# Nanobody design against p-cresol methylhydroxylase

The target is bacterial p-cresol methylhydroxylase: MKSAIRTTIAMAALLGAALPAAGAEPEGKEVFDRYCIHCHGPGNETPGTLQLARTRGKELALLTERTDLAPEYIRHVVRHGLRSMPAFVPSELTDAHLEALVRYLTAGR

The starting nanobody, numbered sequentially along its chain, is: QVQLVESGGGLVQPGRSLRLSCAASGYTVSDYSHAWYRQAPGKQRELVASIFDDGTTTYADSVKGRFTISRDNGKNTVYLQMNSLKPEDTAVYYCNVLDRPYWGQGTQVTVSS

The two are predicted to dock like this:
């Protein structure tokens, strides 16, 4: 004799805030994930985030949470490097992708 | 402990010059990039000039040709030379380390006839 427990799933239509569309940051996050995230990602083991934590403090270590970086500073560091951070030439990271990256990193202002 | 102290502001007539100083302590100026920002009453703070750790400089269009950012590593000081001042340059001027949120109290520049 099989007893079927009927679970009534109440479909609560939660009209939550719309999630940002995947295209709301169309190339900036992709540029970051391709070129930057392995050193500047949120993990405590990524070398850029760790170095920034040591030199700038933990509150300034994760680039994607910064609201204080100037667009011109981002452009300069990406094109010229900074100590052990490599420079990215336009053939590797185009000017259009650099501007998308800048918009992505400054969007929380 | 890091400190930035701005000085050199004042009341001047249009067409005159001022030199702002940003004396830094607790770090070596040549190892970091710096900027001057300004904030006029009722407006957002805006970037005026930058000097990067490699010595490269950039300027806002509104001040290009009139303002010069520089540094003296022997005095651990960043400067903003402001020539041909206009009433529109009236603001509180702040020195900042570009990748760290260190700000001073600012120095008032007022350009008025």
């Amino acid at each position: 004799m099989k007893s079927a427990i009927r679970t009534t799933i109440a479909m609560a239509a939660l009209l939550g805030a719309a999630l940002p569309a995947a295209g709301a940051e169309p190339e900036g996050k992709e540029v970051f994930d391709r070129y930057c995230i392995h050193c500047h990602g949120p993990g405590n083991e990524t070398p850029g985030t760790l170095q920034l934590a040591r030199t700038r403090g933990k509150e300034l270590a994760l680039l994607t949470e910064r609201t204080d970086l100037a667009p011109e500073y981002i452009r300069h560091v990406v094109r010229h490097g900074l100590r052990s951070m490599p420079a990215f030439v336009p053939s590797e990271l185009t000017d259009a992708h650099l501007e998308a990256l800048v918009r992505y990193l400054t969007a929380g202002r | 402990q890091v400190q930035l102290v701005e000085s050199g502001g004042g009341l001047v007539q249009p067409g005159r010059s001022l030199r702002l100083s940003c004396a830094a302590s607790g770090y070596t100026v040549s190892d970091y990039s710096h900027a001057w920002y300004r904030q006029a009453p009722g407006k957002q703070r805006e970037l005026v000039a930058s000097i990067f750790d490699d010595g490269t400089t950039t300027y806002a269009d509104s001040v290009k040709g009139r303002f010069t950012i520089s540094r003296d590593n022997g005095k651990n000081t960043v400067y903003l030379q402001m020539n041909s001042l206009k009433p529109e340059d009236t603001a509180v001027y702040y020195c900042n380390v570009l990748d760290r949120p260190y700000w001073g109290q600012g120095t008032q520049v007022t350009v008025s006839s």

All structures and effects on binding described here are computed, not measured.

## The loops around the target's Tyr73 and Arg56

The first mutant combines S33N and H34Y in CDR1 with D99G in CDR3, which would seem to leave predicted affinity far lower. No reliable binding pose emerges. In the starting design, Ser33 touches the target's Tyr73, while Asp99 forms a salt bridge with its Arg56 and hydrogen bonds to Tyr73 and, through the backbone, Arg66. Losing that aspartate is a plausible cause, although the changes are not separated.

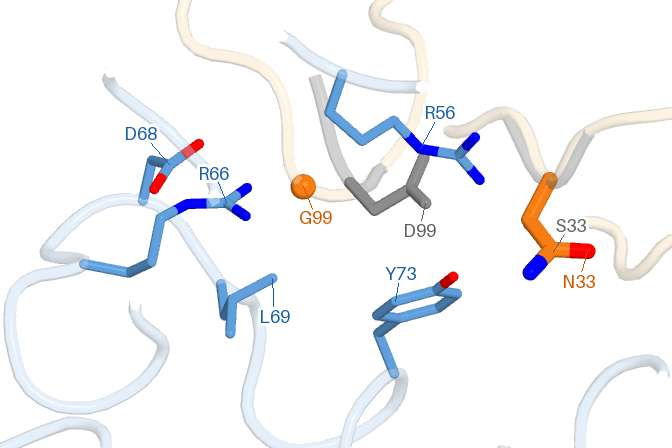
D99G and S33N on the earlier pose, with old side chains gray, new ones orange and target residues, including Arg56 and Tyr73, blue. Each close-up shows one of several predicted models, with close polar atoms joined by dashes; some don't hold up in repeat predictions, and the text doesn't count them.

Judged against the starting design, S33L, F52N and R100K confer greatly diminished predicted binding. The model again cannot place the binder with confidence. Its Phe52, in CDR2, lies against Glu72, Tyr73 and His76 on a target helix, a surface that the smaller, polar asparagine probably covers poorly.

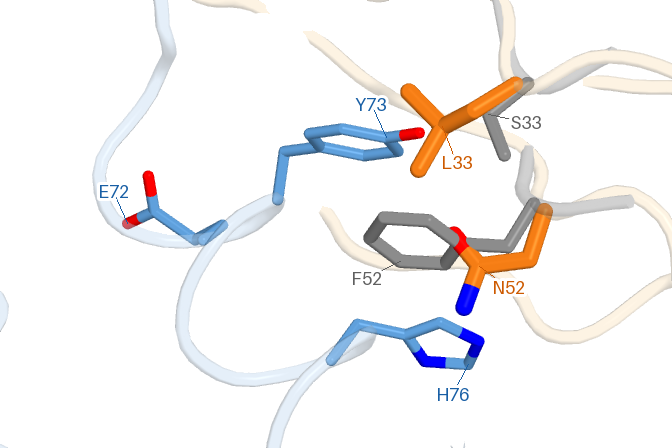
F52N and S33L on the earlier pose, beside the target's Glu72, Tyr73 and His76.

Y32R with R100K leaves predicted affinity about as it is. Like the tyrosine it replaces, Arg32 touches the target's Arg56, but it brings like charges together. Position 100 trades the target's Arg56 for Leu60. The result suggests that R100K was not the previous mutant's main problem. The starting design remains the current lead.

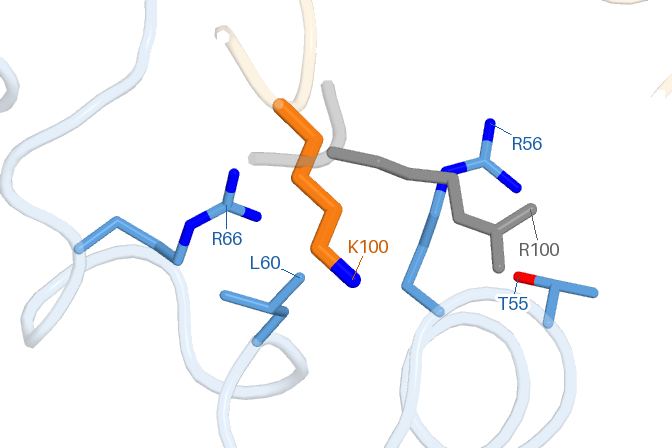
R100K near the target's Arg56 and Leu60.

Next comes the D53E, P101R mutant, whose predicted binding is stronger than the current lead's. Asp53 in CDR2 only grazes the target's Leu82, whereas Glu53, one methylene longer, forms salt bridges with its Arg56 and Arg83 and a hydrogen bond to Tyr73. In CDR3, position 101 moves from the target's Leu60 to its acidic Asp68. Better charge pairing probably helps, and both changes are carried forward.

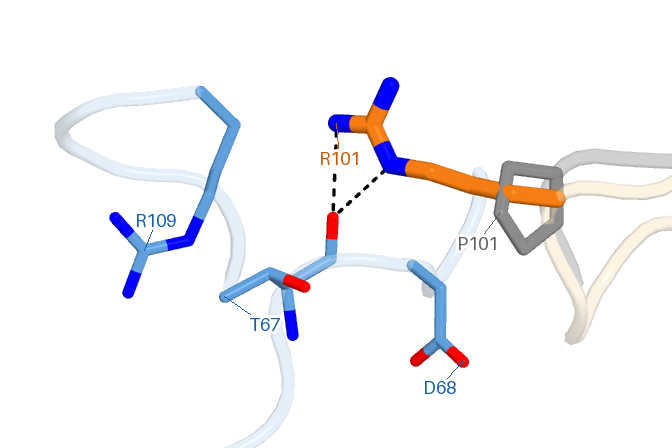
P101R near the target's Thr67, Asp68 and Arg109, with the old binder overlaid on the new pose.

As a variant of the current lead, S50N with F52L is predicted to be a much weaker binder. It yields no dependable pose. Leucine keeps position 52 hydrophobic but lacks the flat ring that meets the target's Tyr73 and His76. Asn50 also adds bulk near the target's Glu72, so either change could be responsible.

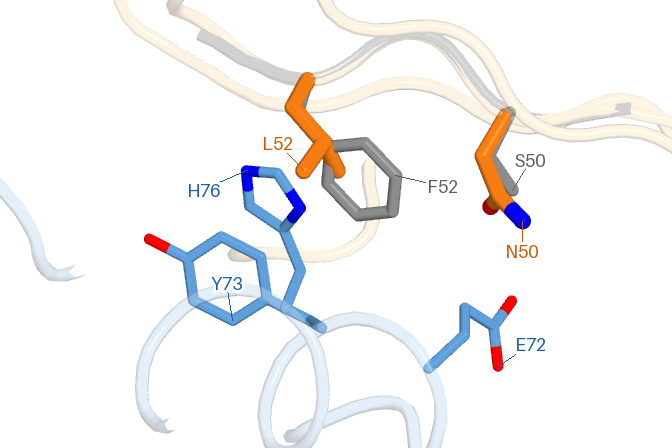
F52L and S50N on the earlier pose, facing the target's Glu72, Tyr73 and His76.

## CDR3 and the contacts flanking it

Introducing S33R and D99W greatly increases predicted affinity. The pose shifts, and Arg33 keeps serine's contact with the target's Tyr73 while adding a salt bridge to Glu72. Trp99 gives up aspartate's bridge to the target's Arg56 and spreads its large ring over Asp68, Leu69, Ala70, Pro71 and Thr106. Both the new ion pair and the broader packing may contribute. This mutant becomes the current lead.

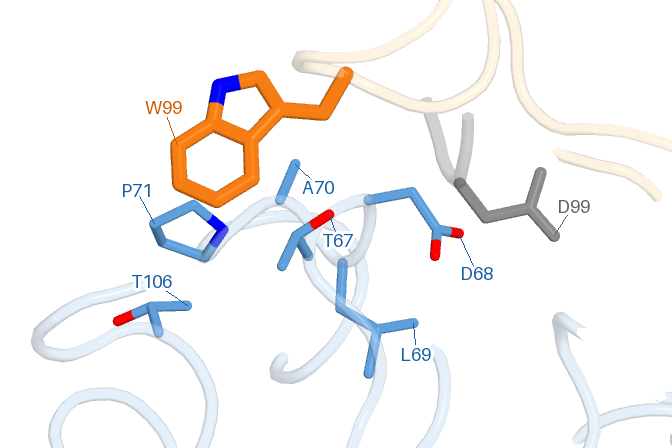
D99W against the target's Asp68 to Pro71 and Thr106, with the old binder overlaid on the new pose.

Y32F and F52W would seem to leave predicted affinity much lower. No convincing complex is found. Position 32, next to the target's Arg56, loses only a hydroxyl, while position 52 gains a larger ring system. Tryptophan may not fit against the target's Tyr73 and His76, though neither change is tested alone.

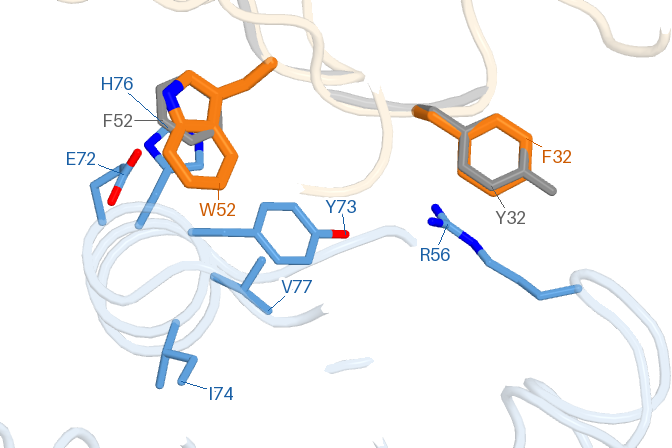
F52W and Y32F on the earlier pose, near the target's Arg56, Tyr73 and His76.

Judged against the current lead, R33S, S50P and R100K confer sharply diminished predicted binding. Serine at 33 cannot keep the bridge to the target's Glu72, and Lys100 loses arginine's hydrogen bond to the backbone of the target's Arg109. Pro50 makes no lasting contact and may distort its strand. The pose shifts, drawing Trp99 away from the target's Asp68 and Ala70.

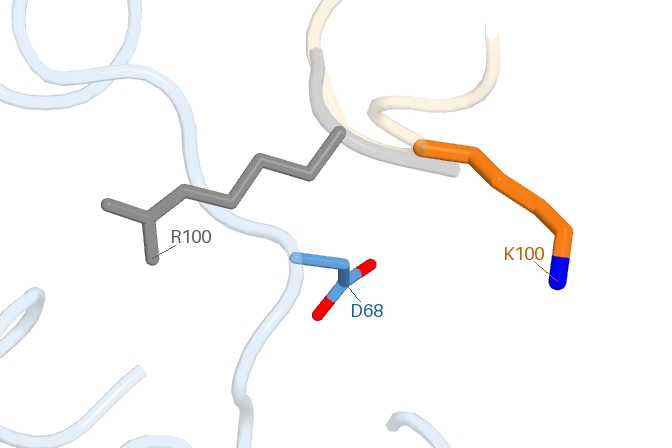
R100K beside the target's Asp68, with the old binder overlaid on the new pose.

The pair E53Y and T56N severely weakens predicted affinity. The model settles on no pose. Tyrosine cannot reproduce the salt bridge from Glu53 to the target's Arg56, which is a likely cost. Asn56 also replaces a threonine that rests against the target's His76.

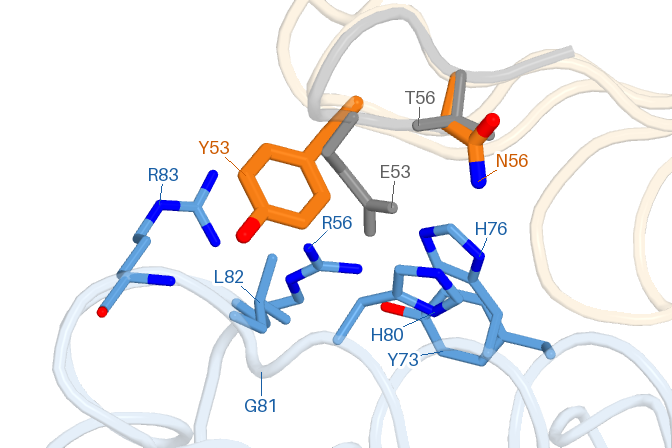
E53Y and T56N on the earlier pose, near the target's Arg56, Tyr73, His76 and Arg83.

For the D31G, W99Y mutant, predicted binding is weaker than the current lead's. Gly31 preserves the hydrogen bond to the target's Arg56, since that bond uses the binder's backbone. Tyr99 still covers the target's Asp68 to Pro71 but no longer reaches Thr106. The smaller ring may explain the decline, as may the charge or rigidity lost at 31.

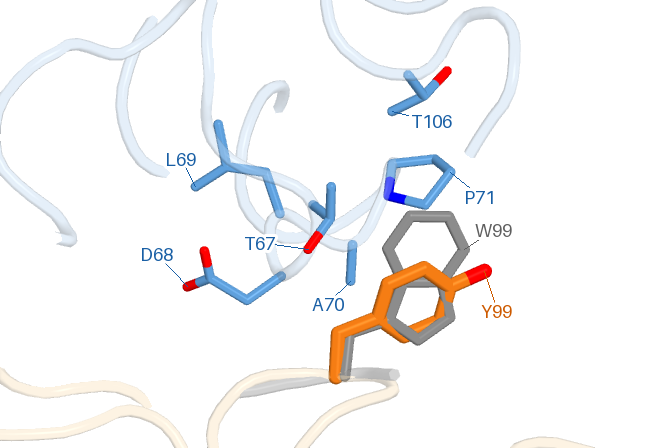
W99Y alongside the target's Asp68 to Pro71 and Thr106.

As a variant of the current lead, the mutant with Y32S, L98Y and W99D is predicted to be a stronger binder. Ser32 largely withdraws from the target's Arg56, while Tyr98 packs against Arg56 and Leu60 in place of leucine's contact with Asp68. The restored Asp99 forms a salt bridge with the target's Arg66 and a hydrogen bond to the Ala70 backbone. The binder's Arg100 now bonds to the backbone of the target's Asp68 and Leu69. These polar links apparently help offset the lost tryptophan, and all three changes are kept.

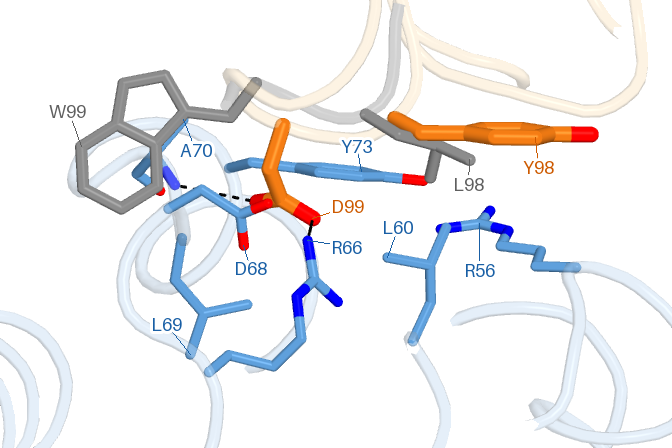
W99D and L98Y near the target's Arg56, Leu60, Arg66 and Ala70, with the old binder overlaid on the new pose.

## Polar contacts across the interface

Introducing S50R, D54S and R101K greatly decreases predicted affinity. No trustworthy pose results. In the current lead, Ser50 hydrogen bonds to the target's Glu72, Asp54 to its His76, and Arg101 pairs with its Asp68. Lysine conserves the charge at 101, and arginine at 50 might seem to suit Glu72, but it may be too long for a gap that serine already spans.

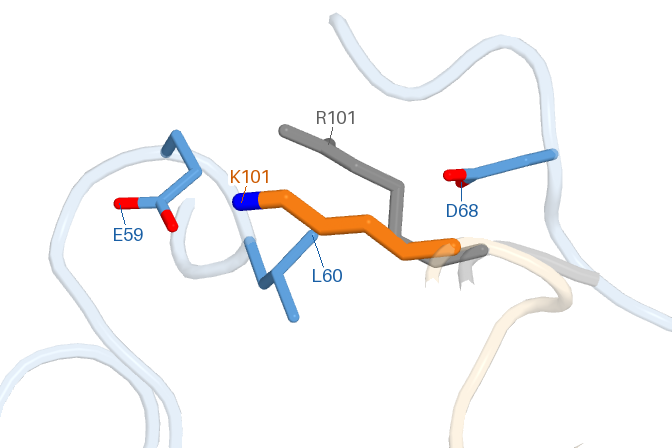
R101K on the earlier pose, near the target's Glu59, Leu60 and Asp68.

D99N with R101Y would seem to leave predicted affinity far lower. The binder's placement becomes uncertain. Asparagine has aspartate's shape without its charge, and tyrosine is also neutral, so neither can keep its predecessor's salt bridge, to the target's Arg66 and Asp68 respectively. CDR3 probably relies on this pairing in its present arrangement.

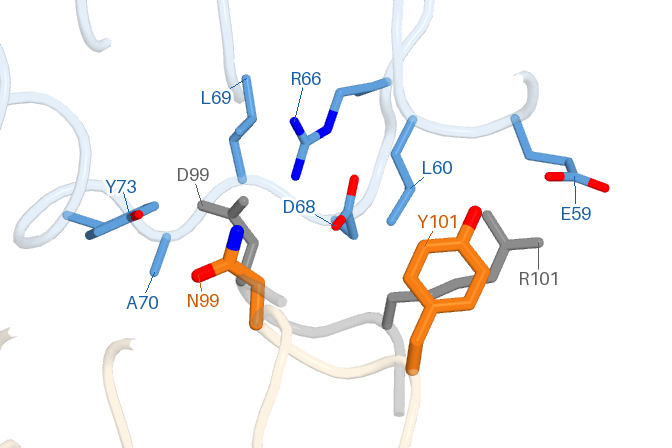
D99N and R101Y near the target's Leu60, Arg66 and Asp68.

Judged against the current lead, D31G, R33N and R101L confer much poorer predicted binding. Each removes a salt bridge, to the target's Arg83, Glu72 and Asp68 respectively. Asn33 still touches the target's Tyr73 and Leu101 its Asp68, but the pose shifts, and the binder's Ser50 and Glu53 lose hydrogen bonds. Simple contact appears to be a poor substitute for these charges.

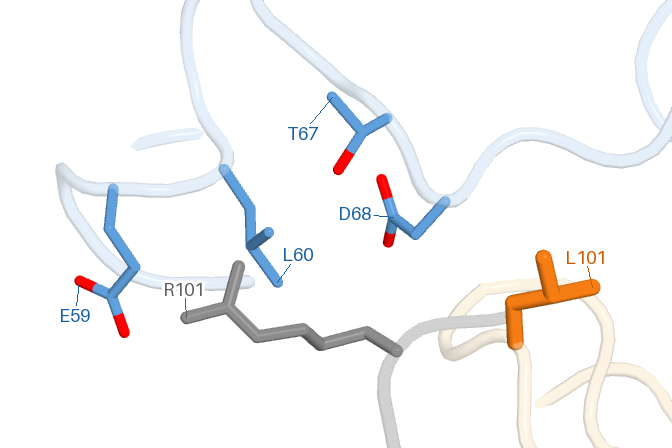
R101L near the target's Leu60 and Asp68.

Together, F52Q and Y98R strongly weaken predicted affinity. The prediction offers no clear pose. Gln52 removes the ring lying on the target's Glu72, Tyr73 and His76. Arg98 removes the one against its Arg56 and Leu60, and may also repel that arginine.

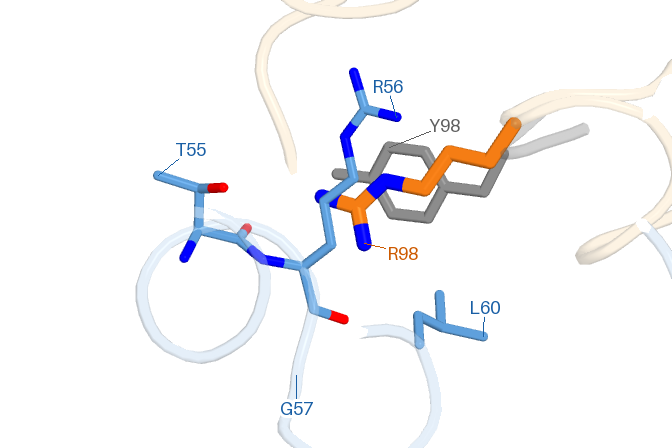
Y98R on the earlier pose, beside the target's Arg56 and Leu60.

## Around the target's Glu72

The S32K, S50K, T58V mutant has far weaker predicted binding than the current lead. It cannot be positioned reliably. Ser50 and Thr58 both hydrogen bond to the target's Glu72. Valine matches threonine's shape but lacks its hydroxyl, and lysine is much longer than serine, so both bonds are probably at risk. Lys32 also puts positive charge near the target's Arg56.

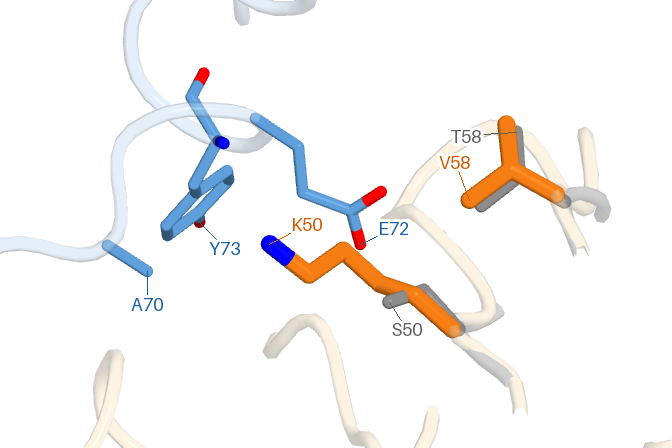
S50K and T58V on the earlier pose, near the target's Ala70, Glu72 and Tyr73.

As a variant of the current lead, D31Y with R33F and S50Y is predicted to be a far weaker binder. The new rings touch the target's Arg83, Tyr73 and Glu72 respectively. However, the salt bridges to Arg83 and Glu72 disappear, as do the hydrogen bonds from the binder's positions 50 and 58. Aromatic packing seems unable to compensate for leaving that carboxylate without these partners.

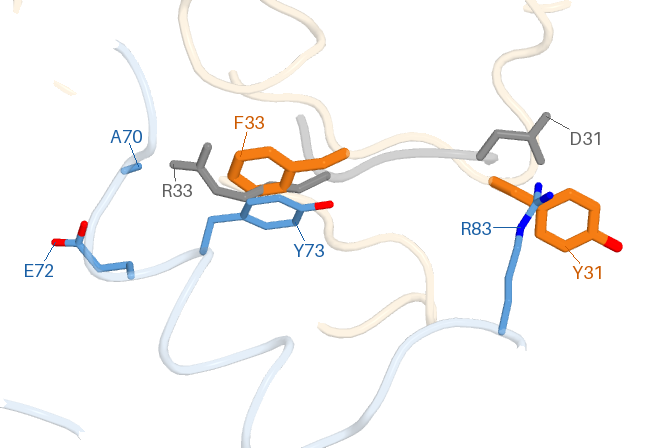
R33F and D31Y near the target's Glu72, Tyr73 and Arg83.

## What the target asks of a binder

The best design is the Y32S, L98Y, W99D mutant, which differs from the start by Y32S, S33R, D53E, L98Y and P101R. It has a confidently modelled interface and far stronger predicted binding than the starting design.

Its sequence is: QVQLVESGGGLVQPGRSLRLSCAASGYTVSDSRHAWYRQAPGKQRELVASIFEDGTTTYADSVKGRFTISRDNGKNTVYLQMNSLKPEDTAVYYCNVYDRRYWGQGTQVTVSS

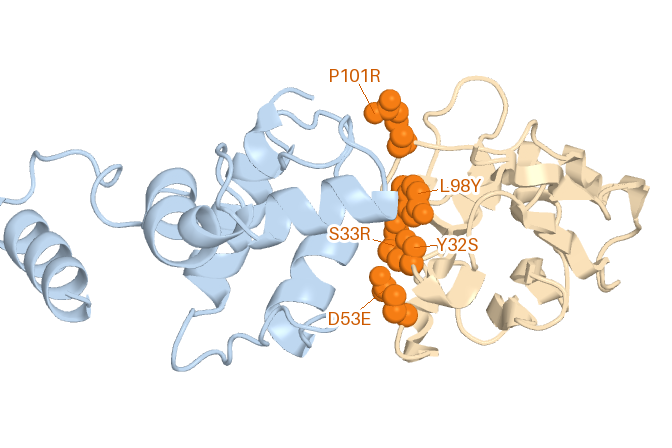
The final complex, with the target pale blue, the binder pale orange and side chains that differ from the start as orange spheres.

The predictions favor matched charges, although every mutant combines changes and individual contributions remain inferences. The binder's Arg33 and Arg101 meet the target's Glu72 and Asp68, while its Asp31, Glu53 and Asp99 meet Arg83, Arg56 and Arg66. Position 99 can also hold tryptophan, in a different CDR3 arrangement.

They also favor Phe52 against the target's helix, Tyr98 against its Arg56 and Leu60, and small hydroxyl side chains at 50 and 58 for its Glu72. The binder's Asp54 and Thr56 engage the target's His76, and its Arg100 holds the target's backbone at Asp68 and Leu69.

The changes to avoid, by these predictions, are replacing Phe52, putting anything larger than serine at 50, and neutralizing the paired charges of this design. Every mutant that alters position 50 or 52 fares far worse.